# Reshaping a minibinder against a Phytophthora bZIP transcription factor

The binder covers a largely hydrophobic stretch of β-sheet on a Phytophthora bZIP transcription factor, along with an exposed strand edge, a neighbouring helix and a charged rim.

Target: MALNVTDGNLRGVEALLENWRVFSLSFDNVHVELEHLHKAAEGSLIATTTTSVTISENTLQRLFPHLNSDGKGGVEGGEWSDLAKKLLGQCLVMRGSVRFDWDGTMERVVDMFSQLDMLSPMLRVLGSLEDVSFVFEKALISPDGRLNLHVEGGFRSNIRSR

Starting binder, 71 residues: MELSDEEVEKIEKLAKKLFRKLNKAKVDGSALPYFYFTILVQLINGFLEKKLTSEDIKKIEKSAKEFIKKN

Computed backbone of the complex, before any changes:
Amino acid sequence: MALNVTDGNLRGVEALLENWRVFSLSFDNVHVELEHLHKAAEGSLIATTTTSVTISENTLQRLFPHLNSDGKGGVEGGEWSDLAKKLLGQCLVMRGSVRFDWDGTMERVVDMFSQLDMLSPMLRVLGSLEDVSFVFEKALISPDGRLNLHVEGGFRSNIRSR
Amino acid sequence: MELSDEEVEKIEKLAKKLFRKLNKAKVDGSALPYFYFTILVQLINGFLEKKLTSEDIKKIEKSAKEFIKKN
């Protein structure tokens, strides 16, 4: 890659925005509230947010497939585990942030980083760290709300010509 | 290049105003976060590059109205 091309370029921003769209497709009743904007380090702005989602069967199939008792995720006559049944229909209210970074030479946002606290509401619903640990162990979303792009994102960049 | 405290406050107020309109329009929520953060990027870039003009704001509002109409 050339010196002036980083993961934070326009494609990097668009990829992170697309990640939010993929996130939204995985849950029901997705709602985002902007709480506050504040300056962080030089060249950075942080949006603090509250994001509410409802866990659906689609959520479990897409992000927590390991939580069904027969590997089918309840779709093809399979059953959801007791943990999955606890989660189904729950509303998670997640505090989070999105950082916008810009390059002084470009005078444009070149990178974004988002983080959601999924851990806290999950612990509230499940009641134990052991259950939370099991839920996230093989999940395709981390406790900080980040999707595993390598699994969810489709083709790798070297397969699609640039 | 930096944003002043006043510019940050203006971005916040504009973004919240647009988000409230979108939230009240009863649109499908599957694309809302993508659109919300796209608006924020556009507002930030507008203030970073130069003063955000009334035409730029109208363009952003038009995009929000088109999103509502499609959904």

All structures here are computed, and all outcomes are predictions made from their interfaces rather than measurements. Each mutant is built on, and compared with, the best design so far, called the incumbent. Residues belong to the binder unless marked as the target's.

## G29S + Q42E

Loop residue G29 grazes target S24 and V30, while Q42 in helix 2 has no steady partner. Is G29S + Q42E a stronger binder than the starting design?

Yes, it is predicted to be stronger and becomes the incumbent. Neither new residue holds a contact, but S30 now rests against target S24 and L25, so the loop may have settled differently.

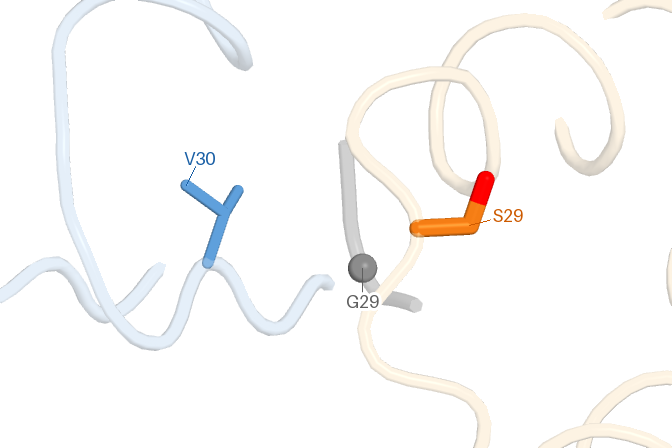
G29S beside target V30, with the old residue gray, the new one orange and the target blue. These views use one predicted model apiece and draw its polar contacts as dashes; a bond that most other predictions lack is treated as absent in the text.

## K16Q + Y34P

K16 in helix 1 touches target L34 and hydrogen-bonds to the backbone of target E35. Y34 in helix 2 lies against target L17, E18 and R21. Is K16Q + Y34P a good idea for binding?

No, predicted binding drops sharply. The binder shifts, with Q16 bonding to the strand's backbone and P34 meeting target W20. A second proline directly after P33 may distort the start of helix 2.

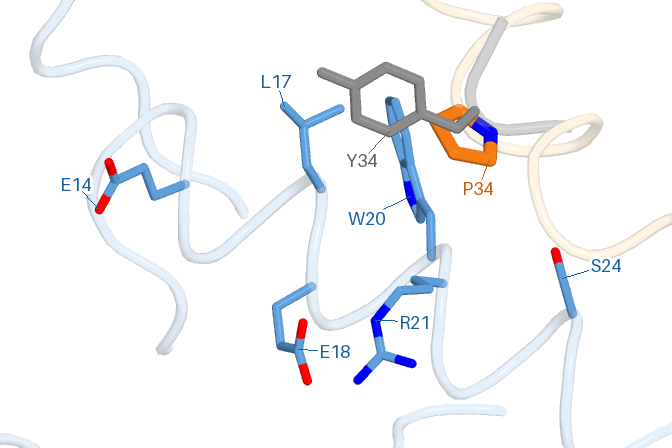
Y34P among target L17, E18, W20 and R21.

## D5N + A31Q

D5 in helix 1 forms a salt bridge with target K39, and loop residue A31 brushes target R21. Does D5N + A31Q bind less or more avidly?

About equally, by prediction, so the incumbent stays. N5 gives up the bridge while Q31 leans on target R21. The effects may cancel, or both may be small.

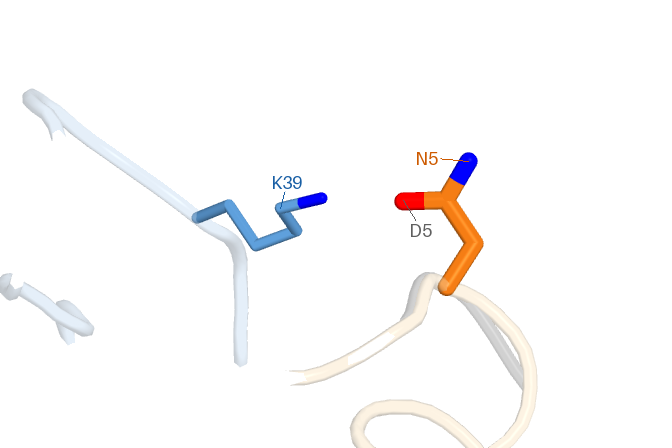
D5N beside target K39.

## E2D + I11Q + F37M + E49S

E2 sits near the like-charged target E42, I11 touches target L37, and E49 skims target E107 and R108. F37 nestles among target W20, V32, T49 and V98. Is E2D + I11Q + F37M + E49S stronger than the incumbent?

No, it is predicted to be far weaker, and it cannot be placed reliably. Losing the aromatic ring and making position 11 polar are plausible causes, though neither is isolated.

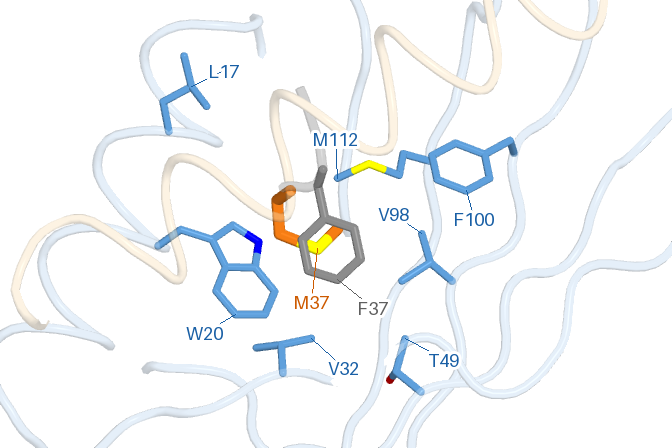
F37M among target W20, V32, T49 and V98.

## I11L + E12R + L40E + E49D

I11 and E12 in helix 1 touch target L37, with E12 also bonding to its backbone. In helix 2, L40 meets target F100 and E49 skims the rim. Would I11L + E12R + L40E + E49D help or hurt?

It hurts predicted binding badly, leaving no dependable binding geometry. One suspect is E40, because burying a carboxylate against phenylalanine is costly.

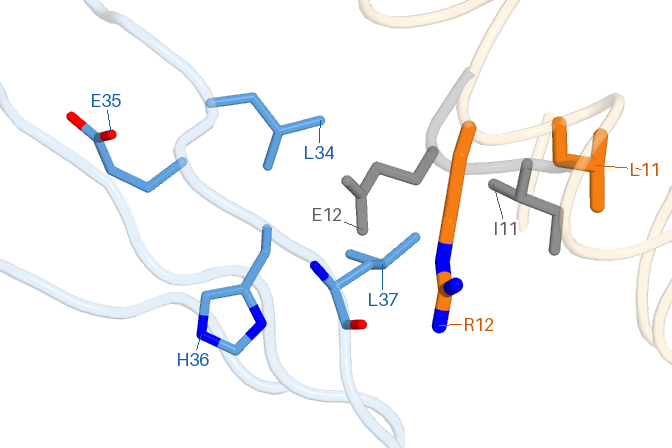
E12R and I11L laid onto the incumbent's pose, near target H36 and L37.

## L3F + I44A + N45I + L48I

L3, I44 and L48 gather around target W102, and N45 hydrogen-bonds to the backbone of target V109. Does L3F + I44A + N45I + L48I hold on less or more tightly?

Far less, in the prediction, and no trustworthy arrangement emerges. Alanine probably leaves a cavity, and isoleucine cannot make asparagine's side-chain hydrogen bond.

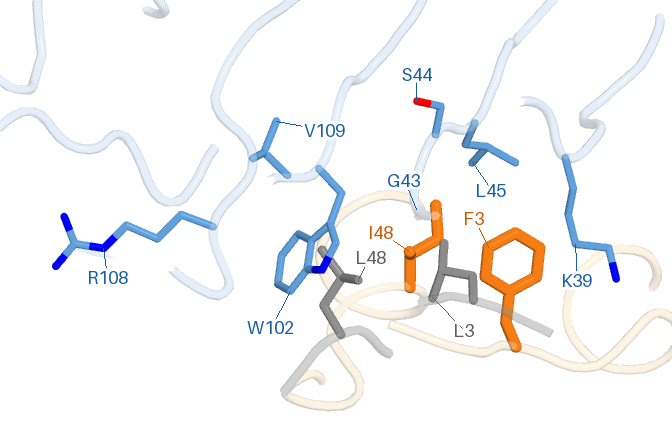
L3F and L48I near target K39, W102 and R108.

## K16Q + Y34S + V41I + S63E

K16 meets the strand edge, Y34 the target's helix, and V41 target F100 and M112. S63 in helix 3 has no lasting contact. Is K16Q + Y34S + V41I + S63E a stronger binder?

No, it is computed to be about equivalent and is not kept. Q16 bonds to the strand, S34 retains only target L17, and I41 adds target V109. The tyrosine ring seems dispensable, unless other gains mask its loss.

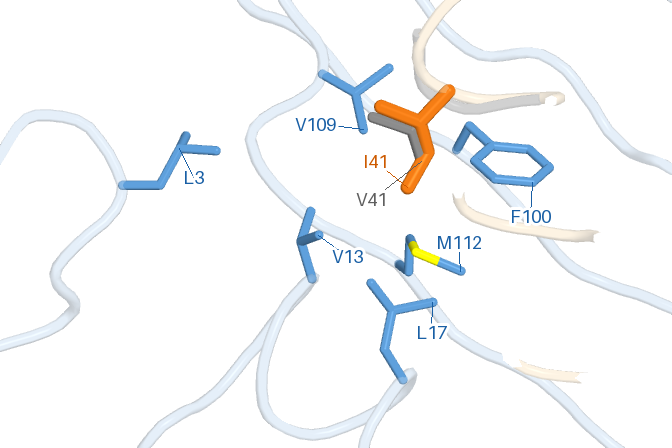
V41I among target F100, V109 and M112.

## E12S + K16L + N23Q + V41T

E12 and K16 hydrogen-bond to the strand edge, N23 touches target H31, and V41 sits on the sheet. Is E12S + K16L + N23Q + V41T a good move?

No, predicted binding falls. Q23 keeps its partner, but S12 and L16 lose their backbone bonds, and T41 trades target F100 and M112 for target V109. Both the missing bonds and a hydroxyl in hydrophobic surroundings could contribute.

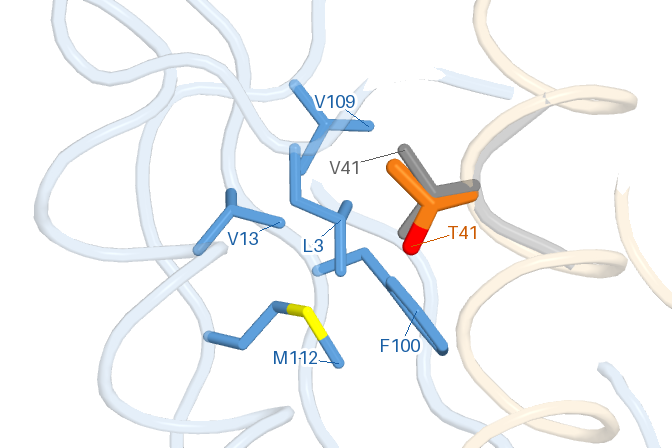
V41T among target F100, V109 and M112.

## D5Y + F37H + I44Y + S63E

D5 pairs with target K39, F37 adjoins target W20, and I44 fits among target L45, F100, W102 and V109. S63 has no steady partner. Does D5Y + F37H + I44Y + S63E bind less or more avidly?

Much less, by prediction, with no convincing placement. Histidine may be too polar for its pocket, and tyrosine too bulky at position 44.

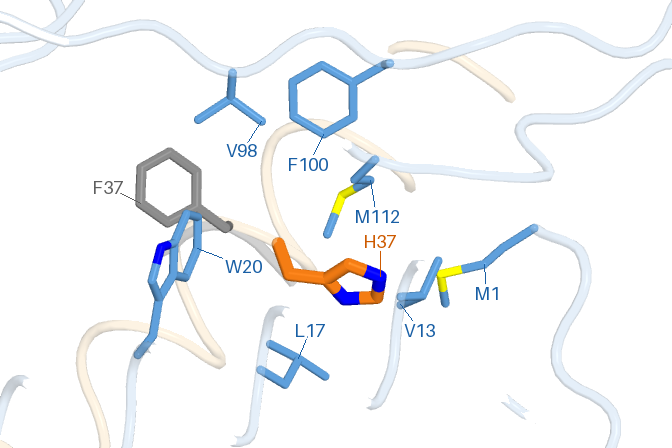
F37H among target W20, V98 and F100.

## S30E + P33L + D56A + S63E

S30 touches target S24 and L25, and P33 touches target W20, S24 and V32. D56 and S63 in helix 3 lack stable contacts. Is S30E + P33L + D56A + S63E stronger than the incumbent?

Yes, it is predicted to be stronger, and all four substitutions carry forward. E30 forms a salt bridge with target R21. L33 lies against target W20, F23 and V30, and its backbone bonds to target S24, plausibly through the amide hydrogen that proline lacks. A56 and E63 make no steady contact, so the first pair is the likelier source of the gain.

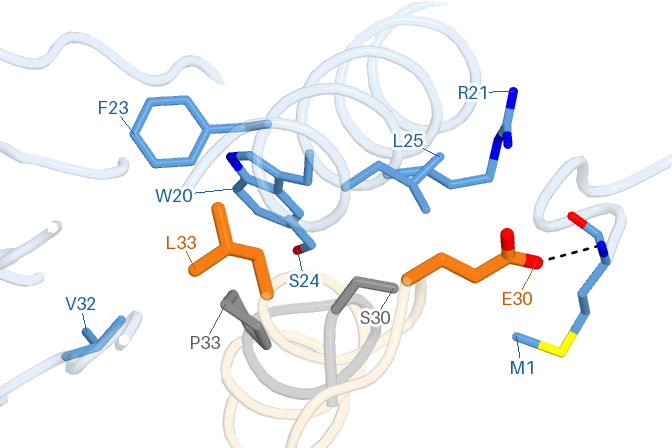
S30E and P33L near target W20, R21, F23 and S24.

## K16Q + E49Q

K16 bonds to the backbone of target E35, while E49 now touches target E107 and forms a salt bridge with target R108. Is K16Q + E49Q a good idea or a bad one?

A good one: predicted affinity rises, and this mutant becomes the incumbent. Q16 and Q49 hydrogen-bond to the backbones of target L34 and E107 respectively, and Y36 gains a bond to that of target V32. Neutral amides may suit these backbone sites well enough to outweigh the lost bridge.

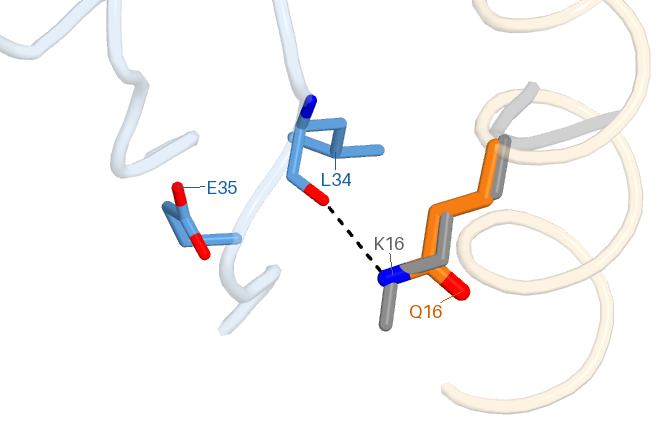
K16Q beside target L34 and E35.

## M1S + L32V

M1 bonds through its backbone to target W102 and touches target G104 and E107. L32 in helix 2 rests on target V30. Does M1S + L32V bind less or more tightly?

About equally in the model, so the incumbent stays. S1 keeps the backbone bond and adds a hydrogen bond to target E107, while V32 still reaches target V30. The smaller side chains apparently suffice here.

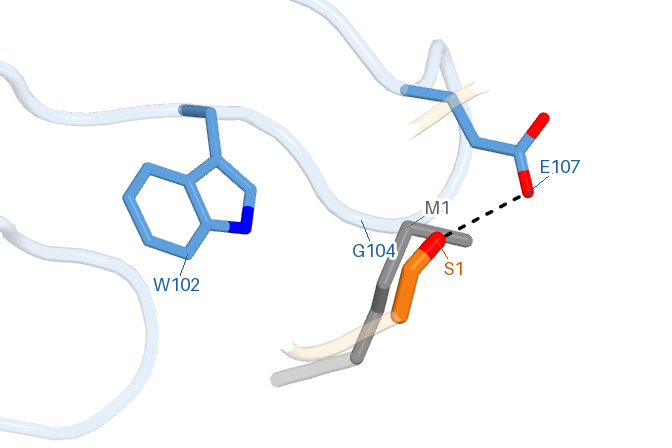
M1S near target W102, G104 and E107.

## L3V + V41L + L48V + E63L

L3 and L48 flank target W102. V41 now contacts target L3, V5, F100 and V109, and E63 reaches target M1. Is L3V + V41L + L48V + E63L a stronger binder?

No, it is predicted to be weaker. L41 exchanges target L3 and V5 for target M112, V48 loses target R108, and L63 loses its contact. The backbone bond from M1 to target W102 also goes. The sheet-facing residues remain hydrophobic, suggesting that shape matters too.

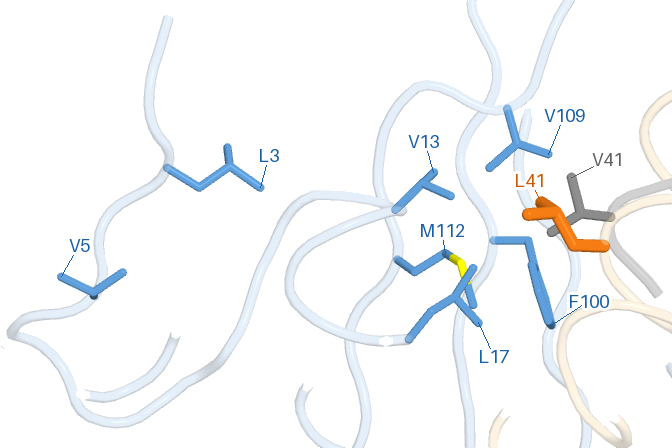
V41L among target L3, V5, F100, V109 and M112.

## M1S + Y34P

M1 bonds to target W102. Y34 now bonds to the backbones of target M1 and L3 and touches target A2 and L17. Would M1S + Y34P help or hurt?

Neither, really: predicted binding holds steady, and the incumbent remains. S1 keeps its backbone bond, P34 meets target W20, and E30 loses its salt bridge. Proline may be tolerable now that position 33 is leucine.

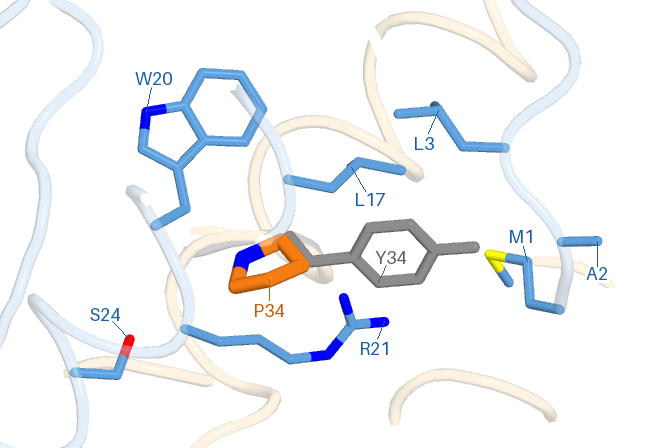
Y34P near target M1, L3, L17 and W20.

## L32V + I39V

In helix 2, L32 touches target V30 and I39 only brushes target M1. Does L32V + I39V bind less or more avidly?

Less avidly, by prediction. V32 keeps its partner, V39 has none, and Y34 and Y36 each lose a bond to the target's backbone. Since L32V is tolerated alongside M1S, suspicion falls on I39V, though its faint contact does not explain the drop.

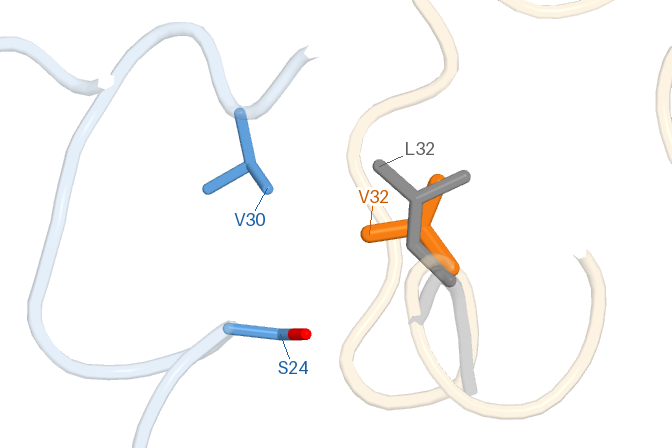
L32V near target S24 and V30.

## A31F + Y34P

Loop residue A31 has no steady contact, while Y34 holds the target's N-terminus. Is A31F + Y34P stronger than the incumbent?

No, it is predicted to be about equivalent and is not kept. Both new residues touch target R21, and P34 also meets target W20, perhaps offsetting the lost tyrosine contacts.

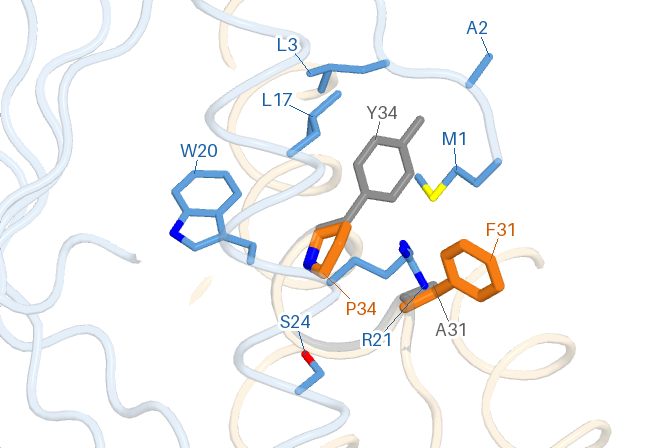
Y34P and A31F near target L17, W20 and R21.

## What this target wants from a binder

The best design is the K16Q + E49Q mutant, which also inherits G29S + S30E + P33L + Q42E + D56A + S63E. It is predicted to bind far better than the start, with a confidently modelled interface.

Final binder: MELSDEEVEKIEKLAQKLFRKLNKAKVDSEALLYFYFTILVELINGFLQKKLTSEAIKKIEKEAKEFIKKN

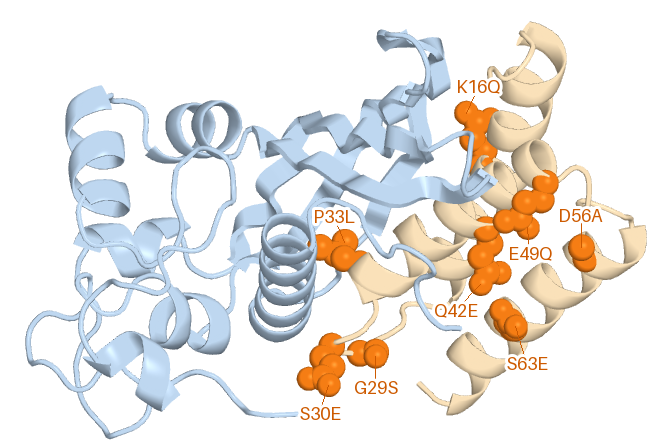
The final complex, with the target pale blue, the binder pale orange and side chains that differ from the start as orange spheres.

The predictions favor a closely fitted hydrophobic face: aromatic F37 beside target W20, aliphatic L40, V41 and I44 over target F100, L3 and L48 around target W102, and I11 on target L37.

Around that face, they favor polar side chains that bond to the target's backbone, namely E12, Q16, N45 and Q49. At the target's helix, they favor leucine at position 33 together with an acidic residue at 30 facing target R21. Positions 1, 31 and 34 appear more forgiving.

Because the substitutions come in groups, individual blame is uncertain. Still, the predictions argue against adding polarity or charge to the hydrophobic face, markedly resizing its residues, removing hydrogen bonds to the strand edge, or placing consecutive prolines at 33 and 34.